# Designing a nanobody against a protein-tyrosine-phosphatase

The target is a protein-tyrosine-phosphatase from Planctomycetota.

Target sequence: MAADAVCALFVCEGNRHRSPTAEKLYSATPGVAARSAGLSSLARVELTEELLAWADVVFVMEARLEKLVRRRFVLGEKRLICLKIPDDYQFMQPELITVLTERLVPHLGEPK

Starting nanobody, numbered sequentially and not by an antibody scheme: QVQLQESGGGLVQPGGSLRLSCAASGFSFSGSEMSWVRQAPGEGREWVSDISPDGSETFYADSVKGRFTIARDNVKNTLYLLMDSLKSDDTAVYYCARIDPNSKSEYKPFTHWGQGTQVTVSS

The two are predicted to dock like this:
């Protein structure tokens, strides 16, 4: 029996710190399929229409990034949630994990 | 004075292979995450690959996964990009770049850049 997963896409600027941390936090979480991307052409995974189509819900780190996504892509009724997490953390930094967990649990449940 | 000097570019046929080198000086090479970034004619810069300071972690753009290998020699302070199965879309100037390990910013992670080496893939 296959379980349906919520396809969660995390978006930051460079896909180096914030969005990859969120992806890793939920990578083993039952019921969540996590992926991450960045809006910069220098991002490790650049955001695309295909990734947006894959996602059930999109989490962006900053209001500025939310505005860019809305300007560059056709979202329709796609859920887009701004986490308001500033560009001030390293990958897997404990303080980043804490704030991501706090803001994502209401939407995705506890990470495993 | 920080210096990054790329070499090893050239003209190759599709399906061919090429090895790029980047000689580094003027900073703690072994303490720095290093990157390859490329720029095709008329386009913006595109990230290619990163390697951690000790070489234990490597990261690749989807467009090059399985074809390119990043490597480093911390004794010789040299960064490498081994490129196999080259395609016309790989034609670009390839830049070596340093990432400051203490930077928390995703906007400008690259602190220093080389002058670039041209790779041209054509039949």
């Amino acid at each position: 029996m296959a379980a349906d997963a919520v396809c969660a896409l995390f978006v930051c600027e460079g896909n180096r710190h914030r969005s990859p941390t969120a992806e890793k936090l939920y990578s083993a979480t039952p019921g969540v399929a996590a992926r991450s991307a960045g809006l910069s052409s220098l991002a490790r995974v650049e955001l695309t229409e295909e990734l947006l189509a894959w996602a059930d819900v999109v989490f962006v780190m900053e209001a500025r990034l939310e505005k860019l996504v809305r300007r560059r892509f056709v979202l329709g009724e796609k859920r887009l949630i701004c986490l308001k997490i500033p560009d001030d953390y390293q990958f897997m930094q404990p303080e980043l994990i804490t704030v991501l967990t706090e803001r994502l649990v209401p939407h995705l449940g506890e990470p495993k | 004075q920080v210096q990054l000097q790329e070499s090893g570019g050239g003209l190759v046929q599709p399906g061919g292979s090429l090895r790029l080198s980047c000689a580094a000086s003027g900073f703690s090479f072994s303490g720095s995450e290093m990157s390859w970034v490329r720029q095709a004619p008329g386009e913006g810069r595109e990230w290619v690959s990163d390697i951690s300071p000790d070489g234990s972690e490597t990261f690749y753009a989807d467009s090059v996964k399985g074809r390119f290998t990043i490597a480093r020699d911390n004794v010789k302070n040299t960064l490498y990009l081994l490129m196999d199965s080259l395609k016309s879309d790989d034609t670009a100037v390839y830049y070596c770049a340093r990432i400051d390990p203490n930077s928390k910013s995703e906007y400008k992670p690259f602190t220093h850049w080389g002058q670039g080496t041209q790779v041209t893939v054509s039949s």

All structures and outcomes here are computed predictions, not measurements.

## Candidate 1

What do p.Ser105Lys and p.Tyr107Val do in the nanobody's CDR3 loop?

Result: The candidate ranks far worse than the starting design, which remains the incumbent. Ser105 normally hydrogen-bonds to target Asp87, and Tyr107 rests against target Glu13. The variant cannot be placed reliably on the target, so its contacts are unknown. Lysine may be too long to replace serine, or valine too short to replace tyrosine.

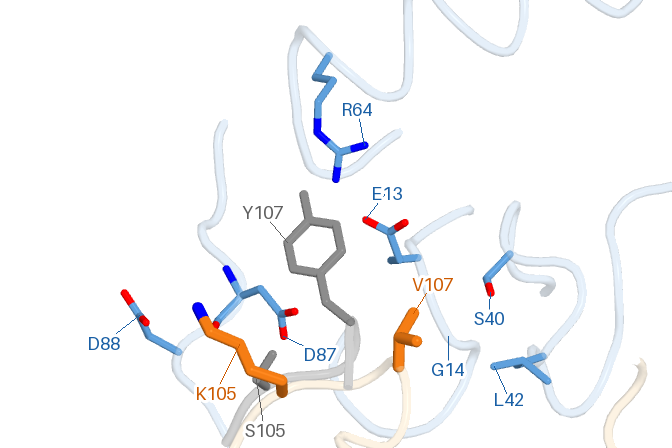
The substitutions p.Ser105Lys and p.Tyr107Val, with old side chains in gray, new ones in orange, and target residues including Glu13 and Asp87 in blue. These views use one predicted model apiece and draw its polar contacts as dashes; the discussion ignores those that don't recur across predictions.

## Candidate 2

How does p.Phe59Asn in CDR2 fare alongside p.Ser103Asp in CDR3?

Result: Predicted affinity is lower, and the incumbent stays. Phe59 lies against target Arg44, whereas Ser103 only grazes target His17 and Gln90. An aromatic ring offers arginine a broad surface that asparagine lacks, making position 59 a plausible cause, though the variant has no dependable binding arrangement to inspect.

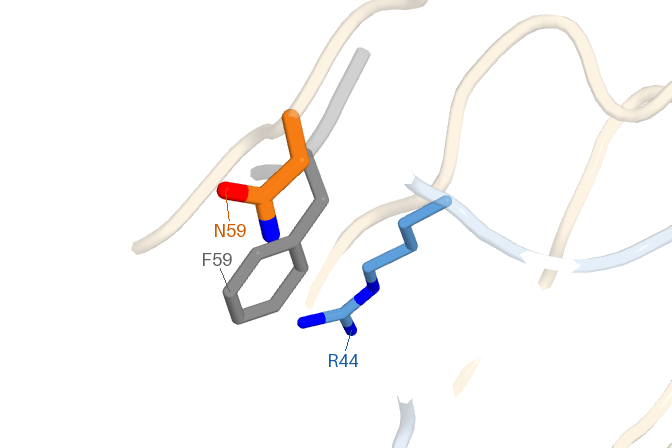
The substitution p.Phe59Asn beside target Arg44.

## Candidate 3

What follows from p.Asp50Trp in CDR2 with p.Pro101Thr in CDR3?

Result: This is a much poorer predicted binder than the incumbent. Asp50 forms salt bridges with target Arg16 and Arg44, and the Pro101 backbone hydrogen-bonds to target Gln90. How the variant docks is uncertain. Tryptophan replaces a complementary charge with bulk, while threonine may loosen the loop, and either could contribute.

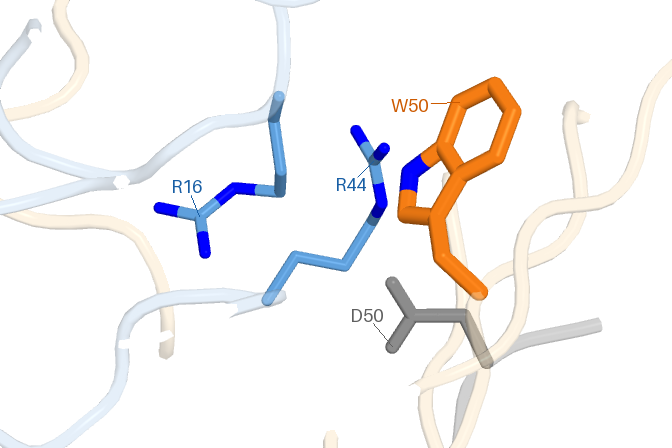
The substitution p.Asp50Trp with target Arg16 and Arg44.

## Candidate 4

What does p.Glu33Arg do alone in CDR1?

Result: The candidate ranks lower and is set aside. Glu33 makes a salt bridge with target Arg44, and no trustworthy placement emerges once its charge is reversed. Repulsion between the new arginine and the target's is a reasonable inference.

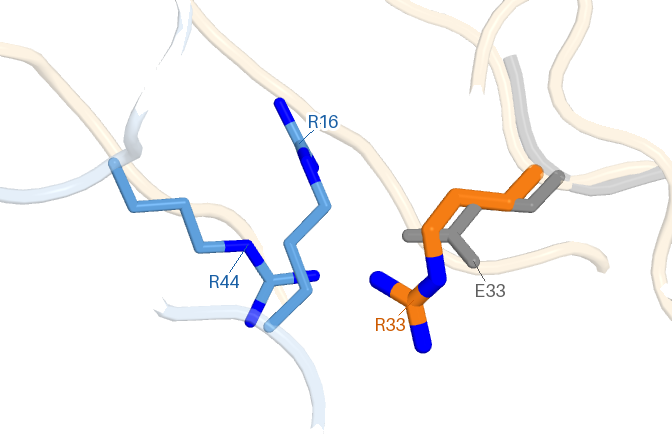
The substitution p.Glu33Arg near target Arg16 and Arg44.

## Candidate 5

How do p.Phe59Thr in CDR2 and p.Ser105Arg in CDR3 compare with the incumbent?

Result: The variant is predicted to bind far worse. It gives up both the ring that meets target Arg44 and the hydroxyl group next to target Asp87, and its own contacts are unresolved. Arginine might seem a natural partner for aspartate, but size may matter more than charge at position 105.

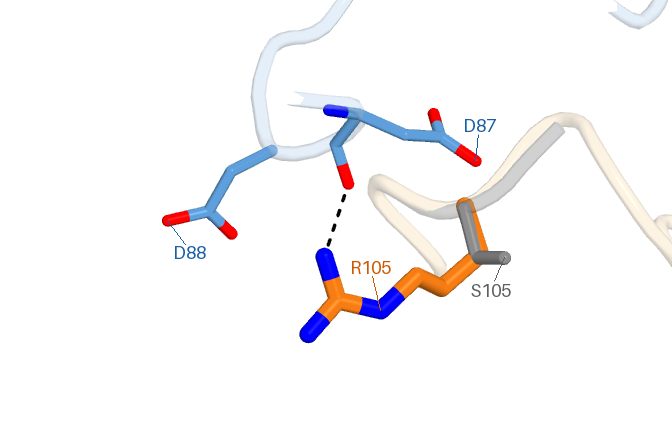
The substitution p.Ser105Arg with target Asp87 and Asp88.

## Candidate 6

What happens when CDR3 carries p.Ser105Asp and p.Phe110Tyr?

Result: Predicted affinity is much lower, so the starting design stands. Ser105 hydrogen-bonds to target Asp87, and Phe110 makes a nonpolar contact with target Leu42. The variant yields no reliable complex. Possible costs are an acid facing another acid and a polar hydroxyl entering a hydrophobic contact, but the pair does not separate them.

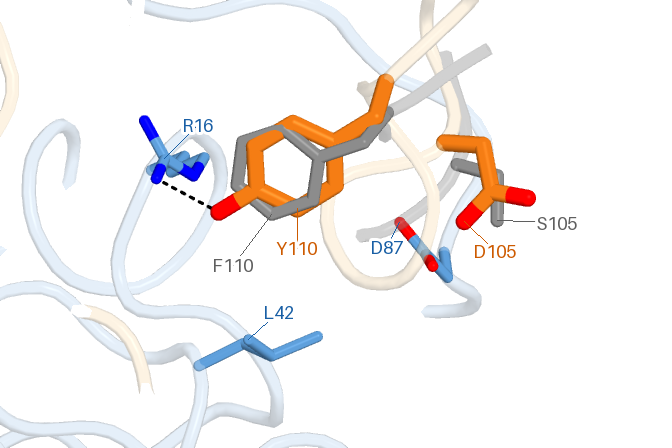
The substitutions p.Ser105Asp and p.Phe110Tyr with target Arg16, Leu42 and Asp87.

## Candidate 7

What comes of p.Thr58Ile in CDR2 with p.Tyr107Arg in CDR3?

Result: The candidate ranks better and becomes the incumbent. Position 58 has no lasting target contact before or after. Arg107 keeps tyrosine's packing against target Glu13 and adds a hydrogen bond from its backbone to target Asp87. A positive charge may suit these acidic neighbours enough to offset the like charge of nearby target Arg64, although Ile58 could also help indirectly.

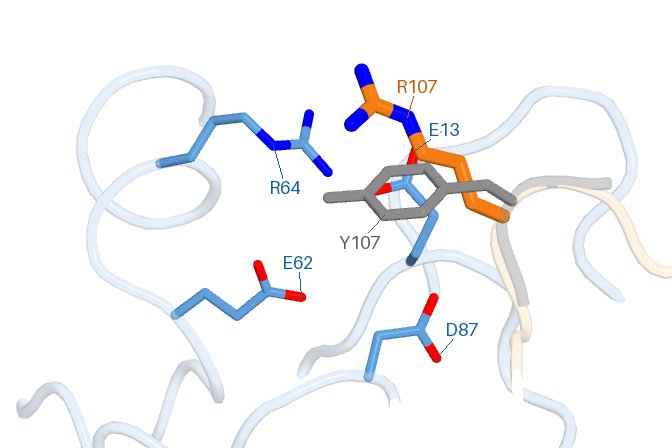
The substitution p.Tyr107Arg among target Glu13, Glu62, Arg64 and Asp87.

## Candidate 8

How does the design respond to p.Asn102Gly and p.Pro109Gln in CDR3?

Result: Predicted affinity is higher, and both substitutions are carried forward. Asn102 only brushes target Gln90, whereas Gly102 hydrogen-bonds to it through the backbone. Pro109's packing against target Arg16 gives way to faint contact between Gln109 and target Arg16 and His17. Nanobody Glu106 gains a hydrogen bond to the target backbone at Glu13 and loses those at Asn15 and Arg16. Adding glycine and removing proline both free the backbone, which may let the loop settle differently.

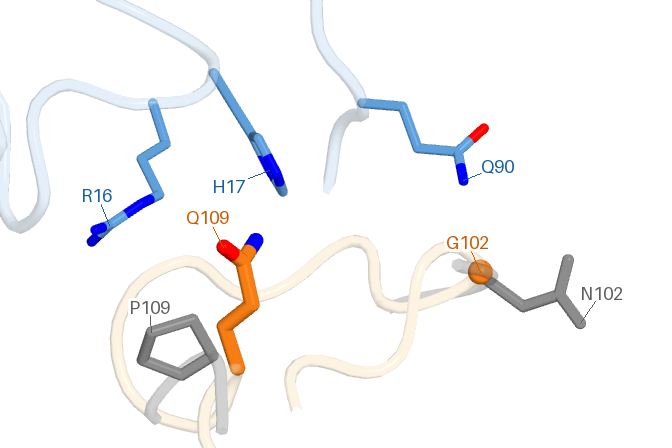
The substitutions p.Asn102Gly and p.Pro109Gln with target Arg16, His17 and Gln90.

## Candidate 9

What does p.Glu33Ile do alone in CDR1?

Result: This is a better predicted binder and takes over as incumbent. The salt bridge to target Arg44 disappears, and Ile33 makes no persistent contact in its place. Elsewhere, nanobody Glu106 regains its hydrogen bond to the backbone of target Arg16, while nanobody Lys104 stops packing against target Gln90. These contacts do not clearly explain the gain. Since the salt bridge is dispensable here, candidate 4 more likely suffers from adding arginine than from losing glutamate.

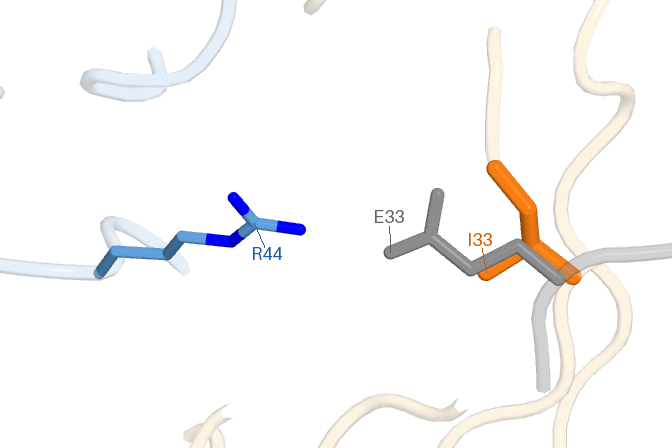
The substitution p.Glu33Ile with target Arg44.

## Candidate 10

What is the effect of p.Gly102Leu in CDR3?

Result: The ranking is essentially unchanged, and the incumbent keeps Gly102. Either residue hydrogen-bonds to target Gln90 through its backbone, which may be why the larger side chain is tolerated. A new backbone hydrogen bond between nanobody Trp47 and target Ser41 brings no evident advantage.

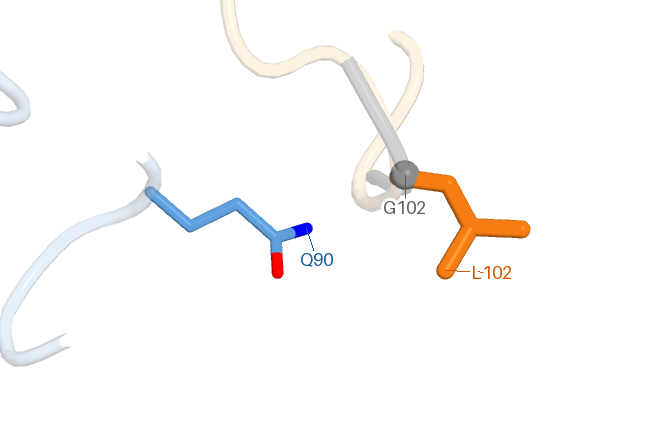
The substitution p.Gly102Leu beside target Gln90.

## Candidate 11

Where do p.Ser28Thr in CDR1 and p.Asp100Ser in CDR3 leave the design?

Result: It ranks lower than the incumbent. Neither position holds a target contact in either form. However, hydrogen bonds are lost from nanobody Pro101, Lys104 and Glu106 to target Gln90, Tyr89 and Arg18, respectively, although Lys104 regains packing against target Gln90. Asp100 may help shape the loop, but its effect is not isolated.

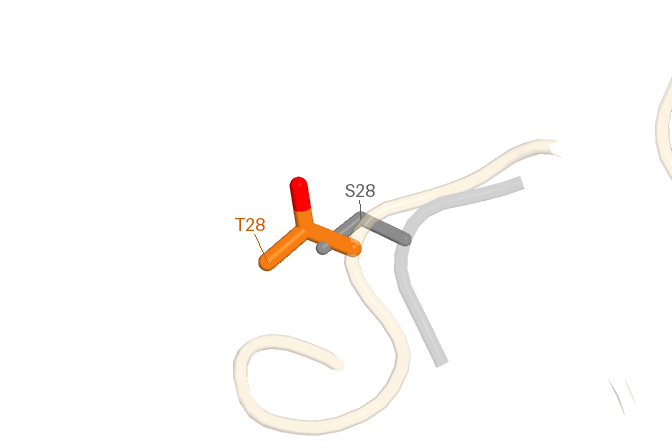
The substitution p.Ser28Thr, with no target residue near enough to draw.

## Candidate 12

What happens with p.Phe59Leu in CDR2 and p.Glu106Tyr in CDR3?

Result: The candidate is predicted to bind much worse and is dropped. In the incumbent, Glu106 nestles against target Cys12, Gly14 and His17, hydrogen-bonds to that loop's backbone, and forms a salt bridge with target Arg18. Its carboxylate appears to sit much as a phosphate would, a role for which bulky, neutral tyrosine seems unsuited. Leu59 also removes the ring beside target Arg44, and without a credible docking of the variant, the loss cannot be apportioned.

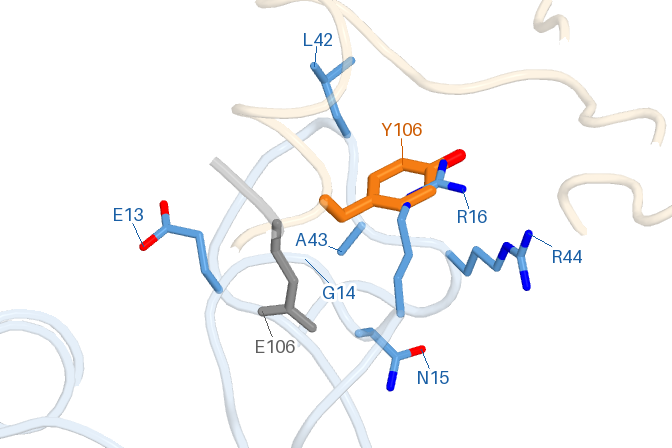
The substitution p.Glu106Tyr, overlaid on the incumbent's pose, with target residues including Glu13, Gly14, Asn15 and Arg16.

## Candidate 13

How does p.Gly31Asn in CDR1 fare with p.Ile99Tyr in CDR3?

Result: The pair ranks far lower than the incumbent. Position 31 remains without a stable target contact. Tyr99 packs against target Arg16, which Ile99 hardly reaches, but nanobody Phe110 loses its packing on that arginine and Glu106 its hydrogen bond to it. Nanobody Trp113 also leaves target Leu42, while Glu106 gains contact with target Asp87. The larger ring may displace more useful interactions.

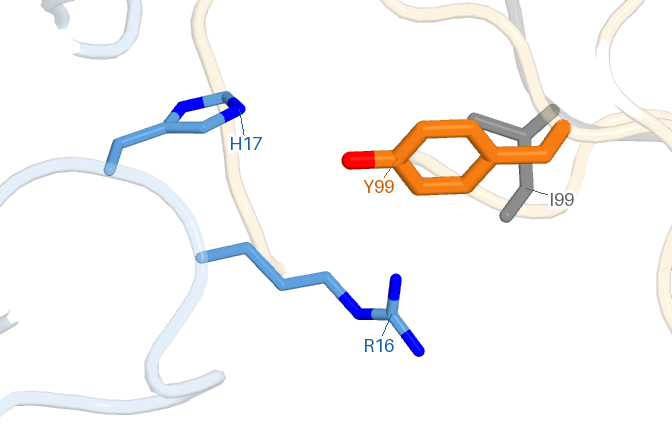
The substitution p.Ile99Tyr with target Arg16 and His17.

## Candidate 14

What if p.Ile99Tyr is paired with its CDR3 neighbour p.Asp100Ser?

Result: Predicted affinity is far lower than the incumbent's. Tyr99 lies against target Arg16 and hydrogen-bonds to target His17, while position 100 still has no regular contact. Nanobody Gln109 gains packing and a hydrogen bond with target Arg16. Meanwhile, nanobody Phe110 loses that arginine, and Lys104 loses its backbone bond to target Tyr89. New contacts evidently need not improve the prediction.

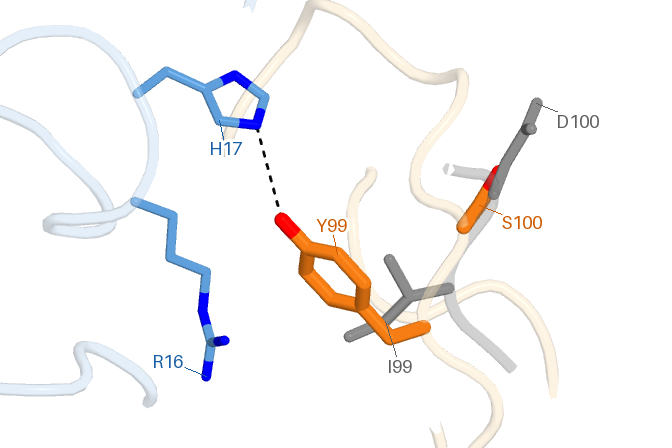
The substitutions p.Ile99Tyr and p.Asp100Ser with target Arg16 and His17.

## Candidate 15

How do p.Ile99Tyr and p.Lys108Asn behave together in CDR3?

Result: They give a much poorer predicted binder, and neither is kept. Tyr99 again presses on target Arg16, while neither residue at position 108 engages the target consistently. Nanobody Phe110 and Trp113 lose their packing on target Arg16 and Leu42, respectively, and the Arg107 backbone loses its bond to target Asp87. The resemblance to candidate 13 suggests the shared tyrosine is involved.

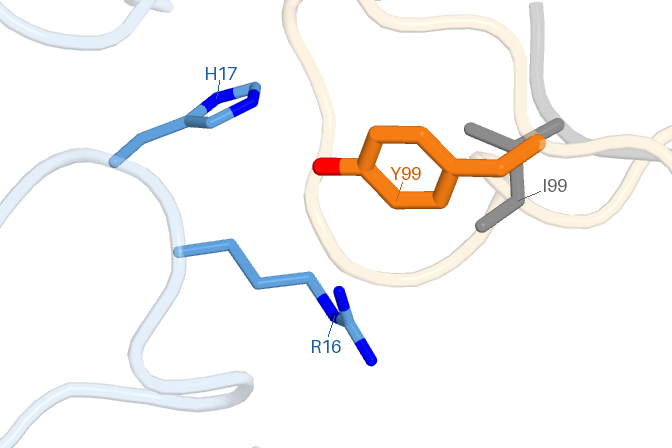
The substitution p.Ile99Tyr near target Arg16 and His17.

## Candidate 16

What do p.Phe59Gln in CDR2 and p.Pro101Ser in CDR3 bring?

Result: The candidate ranks far worse than the incumbent. Phe59's packing on target Arg44 and Pro101's backbone bond to target Gln90 both dwindle to glancing contacts. Nanobody Lys104 gains packing on target Gln90 but loses its backbone bond to target Tyr89, and Glu106 no longer rests against target Cys12. Both the aromatic ring and proline's rigidity may matter, though neither is tested alone.

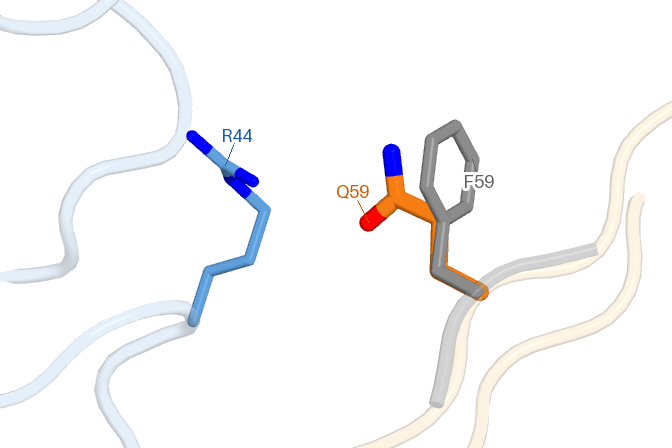
The substitution p.Phe59Gln beside target Arg44.

## Candidate 17

What follows when CDR3 takes p.Ile99Tyr and p.Ser103Arg?

Result: Binding is predicted to be much worse, and the incumbent holds. Tyr99 packs against target Arg16, while Arg103 lacks even serine's light touch on target His17 and Gln90. The hydrogen bonds lost in candidate 11, to target Gln90, Tyr89 and Arg18, disappear here too, suggesting a disturbance that spreads along the loop.

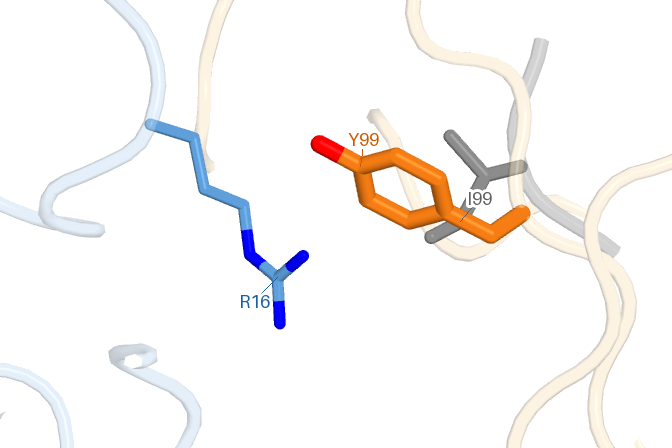
The substitution p.Ile99Tyr with target Arg16.

## Candidate 18

How does the design fare with p.Lys108Asn and p.Thr111Glu in CDR3?

Result: It ranks worse than the incumbent. Neither position has sustained contact with the target before or after, and nanobody Gln109 gains a hydrogen bond to target His17. The loop becomes more negative, but the contacts do not explain the decline.

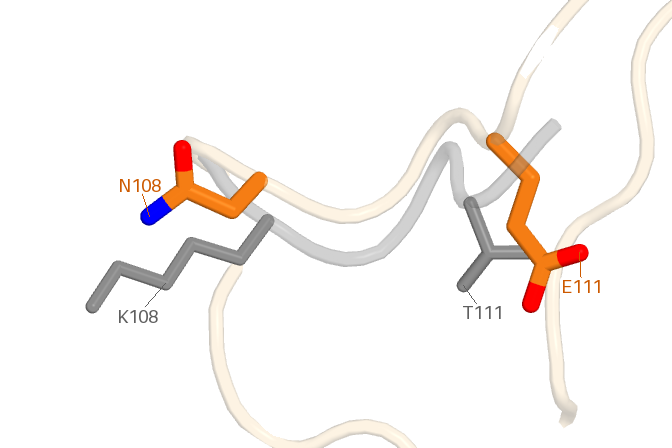
The substitutions p.Lys108Asn and p.Thr111Glu, with no target residue near enough to draw.

## The resulting design

Candidate 9 is the best overall, carrying p.Glu33Ile, p.Thr58Ile, p.Asn102Gly, p.Tyr107Arg and p.Pro109Gln. It ranks far better than the starting nanobody, and its interface is modelled with confidence.

Final sequence: QVQLQESGGGLVQPGGSLRLSCAASGFSFSGSIMSWVRQAPGEGREWVSDISPDGSEIFYADSVKGRFTIARDNVKNTLYLLMDSLKSDDTAVYYCARIDPGSKSERKQFTHWGQGTQVTVSS

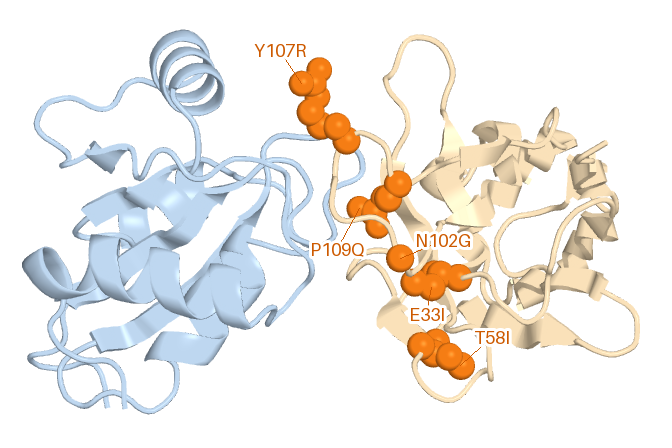
The whole final complex, with the target in pale blue, the nanobody in pale orange, and side chains that differ from the start as orange spheres.

## What does this target want from a binder?

The predictions favor acidic side chains at two nanobody positions: Glu106, reaching into the target loop between Cys12 and Arg18, and Asp50, pairing with target Arg16 and Arg44. They also favor aromatic and nonpolar cover, with nanobody Trp47 and Phe59 on target Arg44, and Val37, Trp47, Phe110 and Trp113 on target Leu42. Support for these roles comes from modelled contacts and, for some, paired substitutions.

Within CDR3, the preferred design keeps small, polar Ser105 beside target Asp87 and places Arg107 against target Glu13. Backbone hydrogen bonds link nanobody Pro101 and Gly102 to target Gln90, and Lys104 to target His17 and Tyr89, so loop shape appears important. Glycine and leucine serve about equally at position 102. In CDR1, isoleucine at 33 is favored over glutamate.

The predictions argue against arginine at 33. On the less direct evidence of pairs, they also disfavor tyrosine at 99, a charged residue at 105, and replacing Asp50, Phe59, Pro101 or Glu106.